Minibinder variants against the bacterial UPF0102 protein Gbem_3424

The target was the bacterial UPF0102 protein Gbem_3424, with this sequence: MPDKSSNSSLGGIGESIAVTFLKGQGFKIVECNFRSVCGEIDIIARDGRALVFVEVKCRKNYNYGVPQLAVTPFKQRQISKAALVWLSKKKLFDAEARFDVVAIVLREHELPVIEHIRNAFELAY

The starting design was a 67-residue minibinder: MKKNFKKMSEEELIKDGKKFSKELVEEFKKEGLIFDEKGARELWKQILRMAFRASGKKNYRKKVEKL

All structures and binding effects described here were computed, and would take experiments to confirm.

The first variant, E42K in helix 2 of the binder, was predicted to bind more tightly than the starting design. Glu42 had no steady contact with the target, whereas Lys42 lay against Phe93 in a target loop, and binder Gln46 gained a contact with target Leu87. The long hydrocarbon stem of lysine may have suited the aromatic ring in this setting. The variant became the parent sequence.

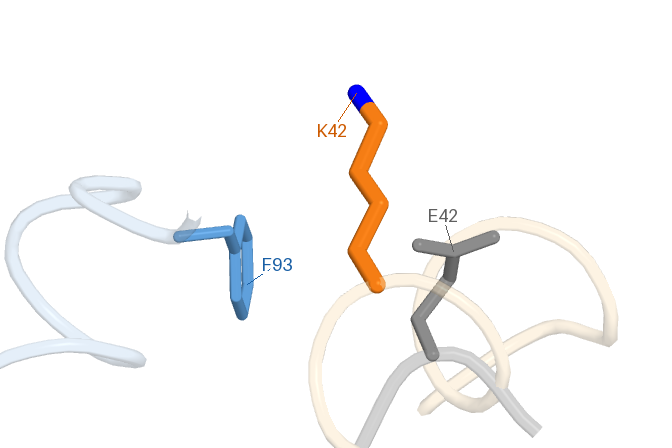
E42K beside target Phe93, with the old side chain in gray, the new one in orange and the target in blue. Each close-up shows one of several predicted models, with close polar atoms joined by dashes; a bond that most other predictions lack is treated as absent in the text.

E31R, in binder helix 1, was predicted to weaken binding greatly. Glu31 had touched target Ser36, Val37 and Val85, hydrogen-bonded to the Val37 backbone and formed a salt bridge with target Lys89. Arginine retained only a contact with Val37, and binder Phe28, Leu33 and Gln46 also lost contacts. Reversing the charge near Lys89 and giving up the backbone bond probably removed an anchor for this helix. Glu31 was kept.

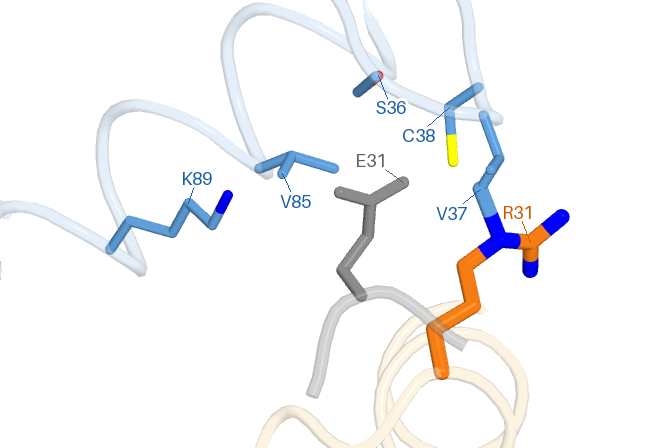
E31R with target Ser36, Val37, Cys38, Val85 and Lys89.

Predicted affinity was also much lower when F20L in helix 1 was combined with R49F in helix 2. Binder Phe20 had reached target Lys81, Leu84 and Tyr125, but leucine reached only Tyr125. Binder Arg49 had formed a salt bridge with target Asp94 and a hydrogen bond to the backbone of Phe93; phenylalanine could supply neither and simply rested against Asp94. Either loss could have mattered, and this variant alone could not separate them. Both mutations were dropped.

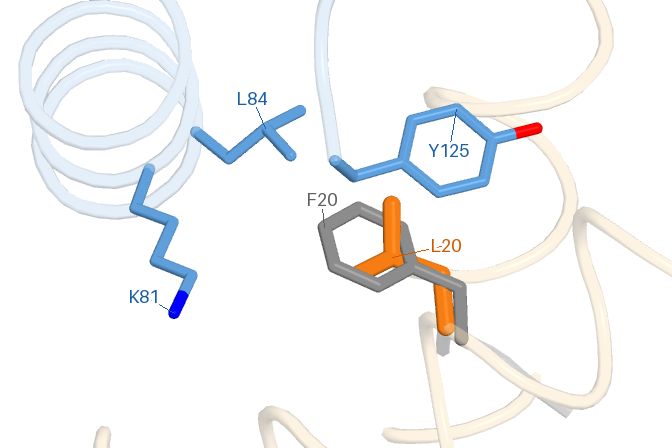
F20L with target Lys81, Leu84 and Tyr125.

F5W, in the binder's N-terminal loop, left predicted affinity about the same. Tryptophan preserved the contact that Phe5 had made with target Tyr125 and added a hydrogen bond to the backbone of target Leu123, while binder Asp16 gained one to Tyr125. New hydrogen bonds often do little more than replace bonds to water, which may explain the lack of benefit. The parent sequence kept Phe5.

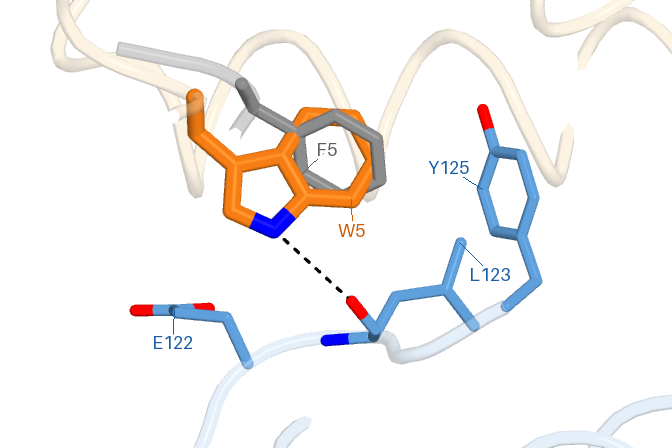
F5W with target Glu122, Leu123 and Tyr125.

The F20T variant was predicted to bind much more weakly and was set aside. Threonine still touched target Tyr125 but lost the contacts with Lys81 and Leu84 on the target helix. With no other mutation present, the result could be assigned to binder position 20, where a short, partly polar side chain apparently could not fill the space that the ring had occupied.

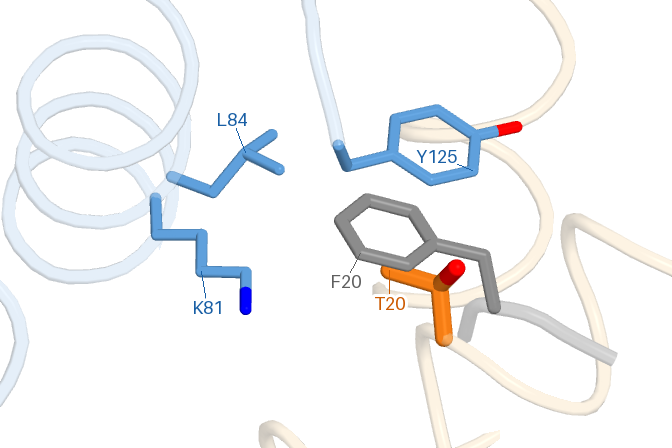
F20T with target Lys81, Leu84 and Tyr125.

K2L, near the binder's N-terminus, was predicted to strengthen binding greatly. Lys2 had hydrogen-bonded to target Gln76, whereas leucine settled against target Pro73, Ala124 and Tyr125. These residues offer a largely nonpolar surface, and covering it was a plausible source of the gain. In binder helix 2, Gln46 exchanged its contact with target Phe93 for one with Asp94, including a bond to that residue's backbone, and Arg49 lost its bond to the Phe93 backbone. K2L joined E42K in the parent sequence.

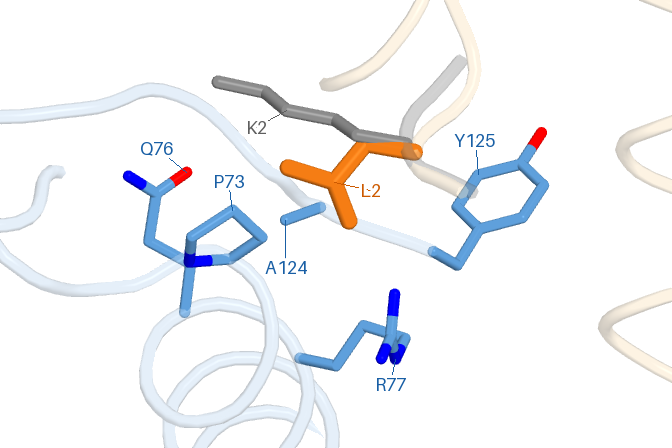
K2L with target Pro73, Gln76, Arg77, Ala124 and Tyr125.

With D16M in binder helix 1, predicted affinity was much lower. Asp16 had only grazed target Tyr125, and methionine made fuller contact with it. However, binder Lys3 lost its backbone-to-backbone hydrogen bond with the same tyrosine, and binder Phe35 lost its contact with target Ser88, amid other gains and losses. Methionine may have disturbed the fit of the binder's N-terminal loop around Tyr125, though the contacts did not clearly account for so large an effect. Asp16 stayed.

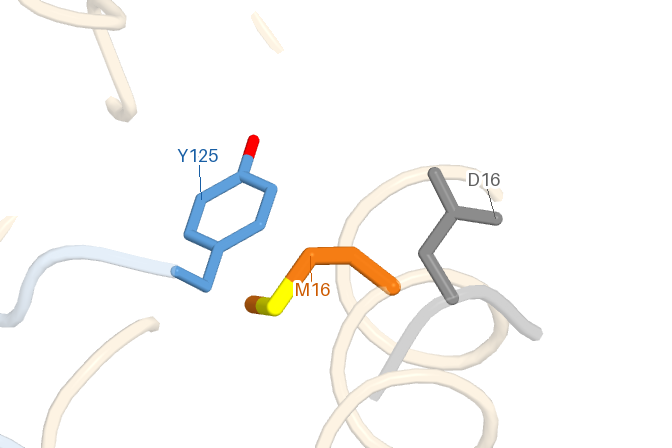
D16M beside target Tyr125.

R53K, in binder helix 2, made no appreciable difference to predicted binding. Both side chains formed a salt bridge with target Glu122, but arginine hydrogen-bonded to the backbone of target Ala97, and lysine to target Asn119. With the charge pair preserved, the identity of the hydrogen-bond partner seemed to matter little. The mutation was not carried forward.

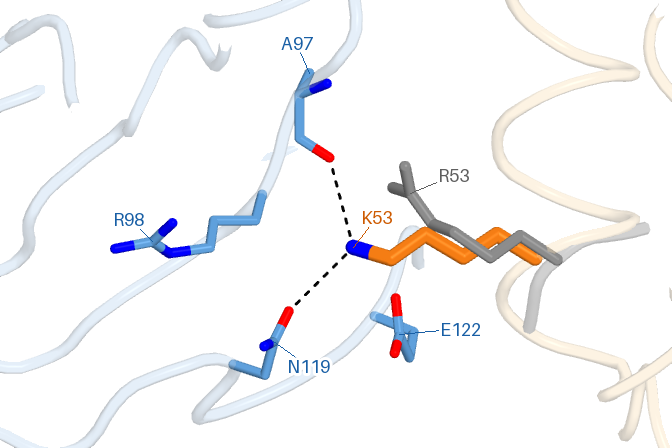
R53K with target Ala97, Arg98, Asn119 and Glu122.

F20L on its own was predicted to bind far more weakly than the parent sequence. Here binder Phe20 lay against target Lys81 and Tyr125, and leucine again held only Tyr125. The backbone bond between binder Lys3 and Tyr125 also disappeared, as did the contact of binder Leu43 with target Leu84. F20L therefore did not need R49F to be damaging, which suggested that hydrophobicity alone was insufficient at this position. The effect of R49F itself remained unknown, and Phe20 was retained.

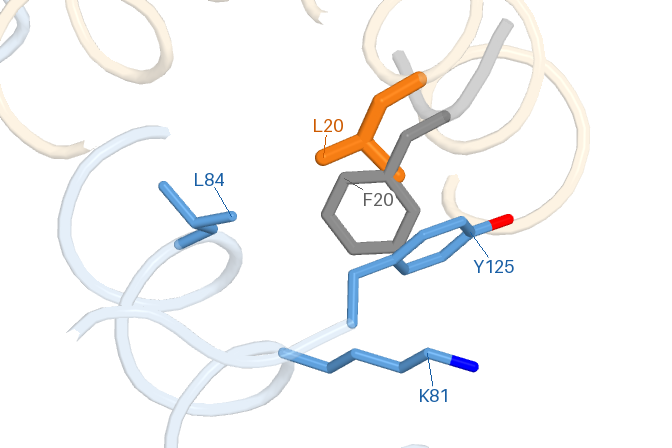
F20L with target Lys81, Leu84 and Tyr125.

F20I was likewise predicted to weaken binding greatly, and it was discarded. Isoleucine touched target Tyr125 without reaching Lys81, and the backbone bond from binder Lys3 was lost again. New contacts elsewhere, including one between binder Leu33 and target Val85, did not compensate. Leucine, threonine and isoleucine all appeared to lack the reach and flat surface needed to span from the target helix to Tyr125.

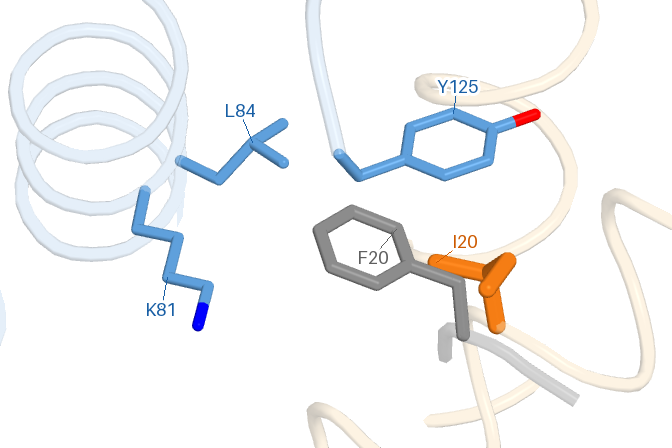
F20I with target Lys81, Leu84 and Tyr125.

A variant combining F35L, in the loop after binder helix 1, with Q46L in helix 2 was predicted to bind more tightly. Gln46 had hydrogen-bonded to the backbone of target Asp94 and Ala95, while Leu46 nestled among target Leu84, Leu87 and Phe93. Binder Leu35 only brushed target Ser88 and Phe93, where Phe35 had made full contact. Among other shifts, binder Arg49 regained its bond to the Phe93 backbone, and binder Phe28 left target Cys38 and Leu84 for Ser88. Placing leucine in a hydrophobic cluster was an appealing explanation, but neither mutation was tested alone, so the credit belonged to the pair. Both entered the parent sequence.

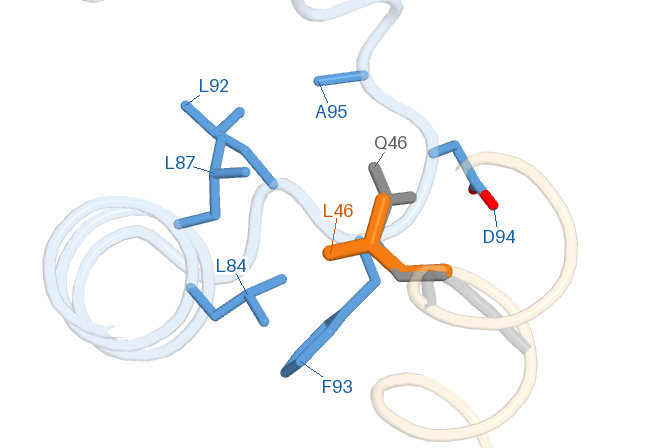
Q46L with target Leu84, Leu87, Leu92, Phe93, Asp94 and Ala95.

Predicted affinity was essentially unchanged by K3R. Like binder Lys3, arginine lay along target Tyr125 and shared a backbone-to-backbone hydrogen bond with it, and it added a further bond to the tyrosine's backbone. The useful interactions here probably came from the main chain and a long side-chain stem, which both residues provided. Lys3 remained in place.

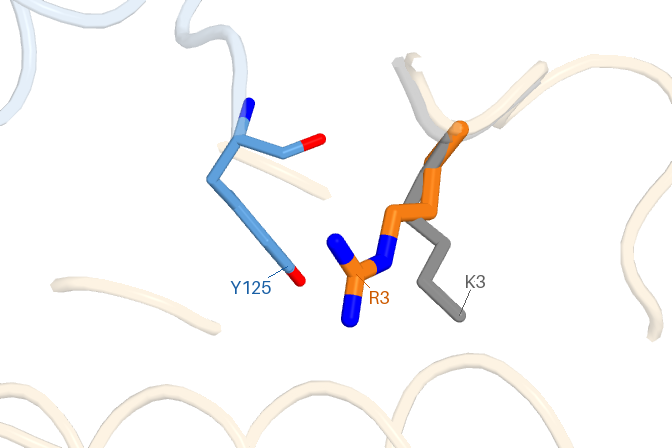
K3R beside target Tyr125.

G39D, in binder helix 2, was predicted to bind about as tightly as the parent sequence. Glycine had scarcely reached target Phe93, whereas aspartate rested on it and formed a salt bridge with target Lys91. Binder Leu35 also gained a contact with target Ser88. The cost of stripping water from the new charge may have cancelled these additions, and the mutation was not adopted.

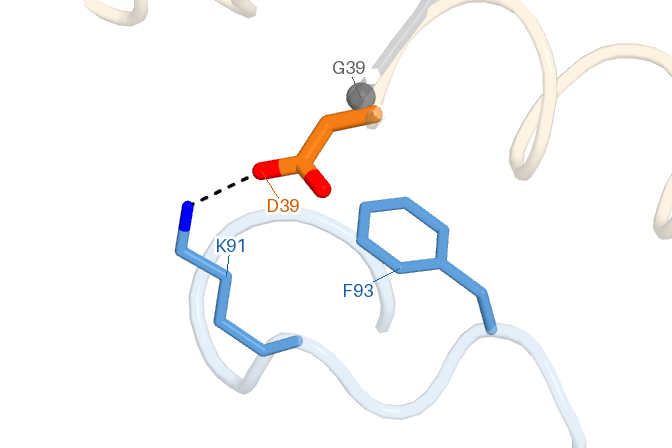
G39D with target Lys91 and Phe93.

Together, F20Y and F28M in binder helix 1 had no clear effect on predicted affinity. Tyr20 preserved the contacts with target Lys81, Leu84 and Tyr125, and Met28 those with target Val85 and Ser88. Binder Leu2 lost its contact with Tyr125, and binder Glu31 its salt bridge with target Lys89, while binder Leu35 gained a contact with Ser88. The result was consistent with position 20 needing an aromatic ring, although opposing effects of the two mutations could not be excluded. Neither was kept.

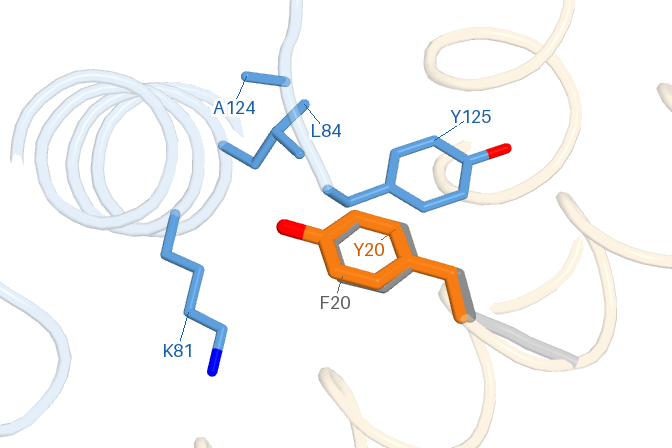
F20Y with target Lys81, Leu84, Ala124 and Tyr125.

K42E, which restored the binder's original residue, left predicted binding about level. Glutamate now touched target Phe93 just as lysine did, despite lying near the like charge of target Asp94. It had lacked that steady contact in the starting design, so the earlier advantage of lysine may have reflected reaching Phe93 more than charge, and it seemed to depend on the surrounding sequence. The parent sequence kept Lys42.

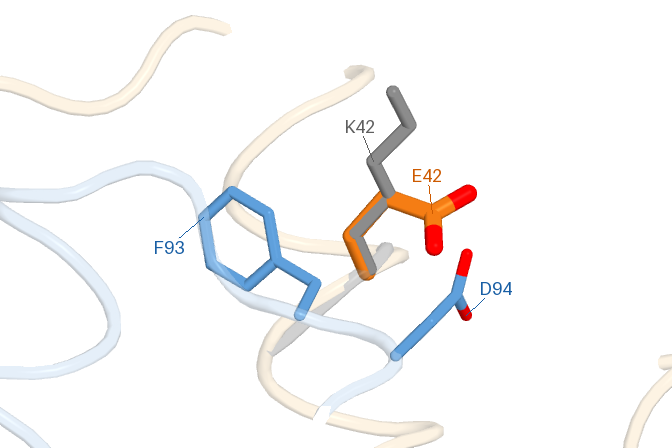
K42E with target Phe93 and Asp94.

Pairing L2S with F28V also gave about the same predicted affinity. Binder Ser2 traded leucine's contacts with target Pro73, Arg77, Ala124 and Tyr125 for a hydrogen bond to Arg77, while binder Val28 still met target Val85 and Ser88. Binder Leu24 lost its contact with target Lys81, and binder Glu27 and Glu31 lost their salt bridges. The contacts did not explain why so much could be given up at no evident cost, particularly after the large effect of K2L. Neither mutation was carried forward.

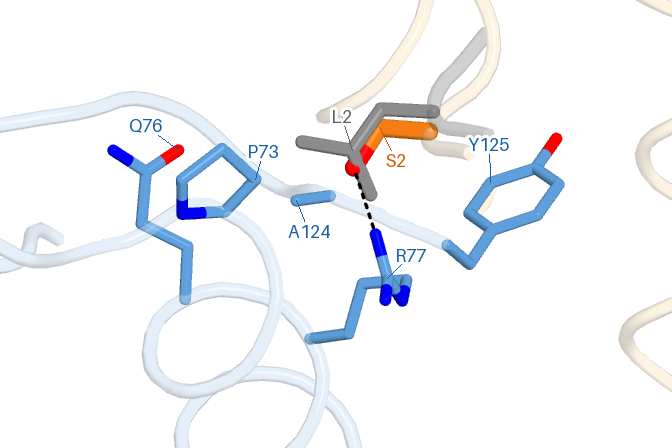
L2S with target Pro73, Gln76, Arg77, Ala124 and Tyr125.

The best design overall carried K2L, F35L, E42K and Q46L. Its interface was modelled with confidence, and it was predicted to bind much more tightly than the starting design.

Its sequence was: MLKNFKKMSEEELIKDGKKFSKELVEEFKKEGLILDEKGARKLWKLILRMAFRASGKKNYRKKVEKL

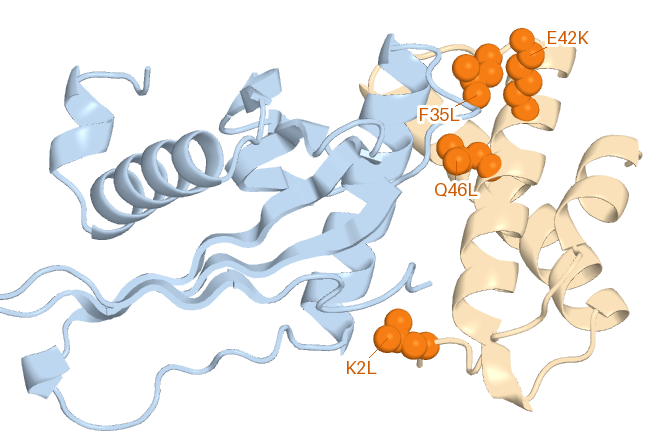
The final complex, with the target in pale blue, the binder in pale orange and the side chains that differ from the start as orange spheres.

The predictions favored a binder that covered the target helix from Lys81 to Lys89, along with the loops bearing Phe93 and Tyr125. The clearest preference was for an aromatic ring at binder position 20, bridging target Lys81, Leu84 and Tyr125. Phenylalanine served, and tyrosine was tolerated alongside F28M. Glutamate was strongly preferred to arginine at binder position 31, where it bonded to the target's Val37 backbone and paired with Lys89, although some variants lost that salt bridge without penalty. Leucine was much better than lysine at binder position 2, yet serine was tolerated alongside F28V. Binder Leu46, facing target Leu84, Leu87 and Phe93, was favored in combination with F35L.

Around these positions, the models accepted either large aromatic residue tried at binder position 5, lysine or arginine at 3 and 53, and a side chain able to reach target Phe93 at 42. Binder Leu24, Leu43, Ile47 and Met50 supplied nonpolar contacts, and Glu27 and Arg49 paired with target Lys81 and Asp94, but none of these was tested individually. The predictions argued against leucine, isoleucine or threonine at binder position 20, arginine at 31 and methionine at 16, and gave little reason to expect tighter binding merely from extra hydrogen bonds or salt bridges.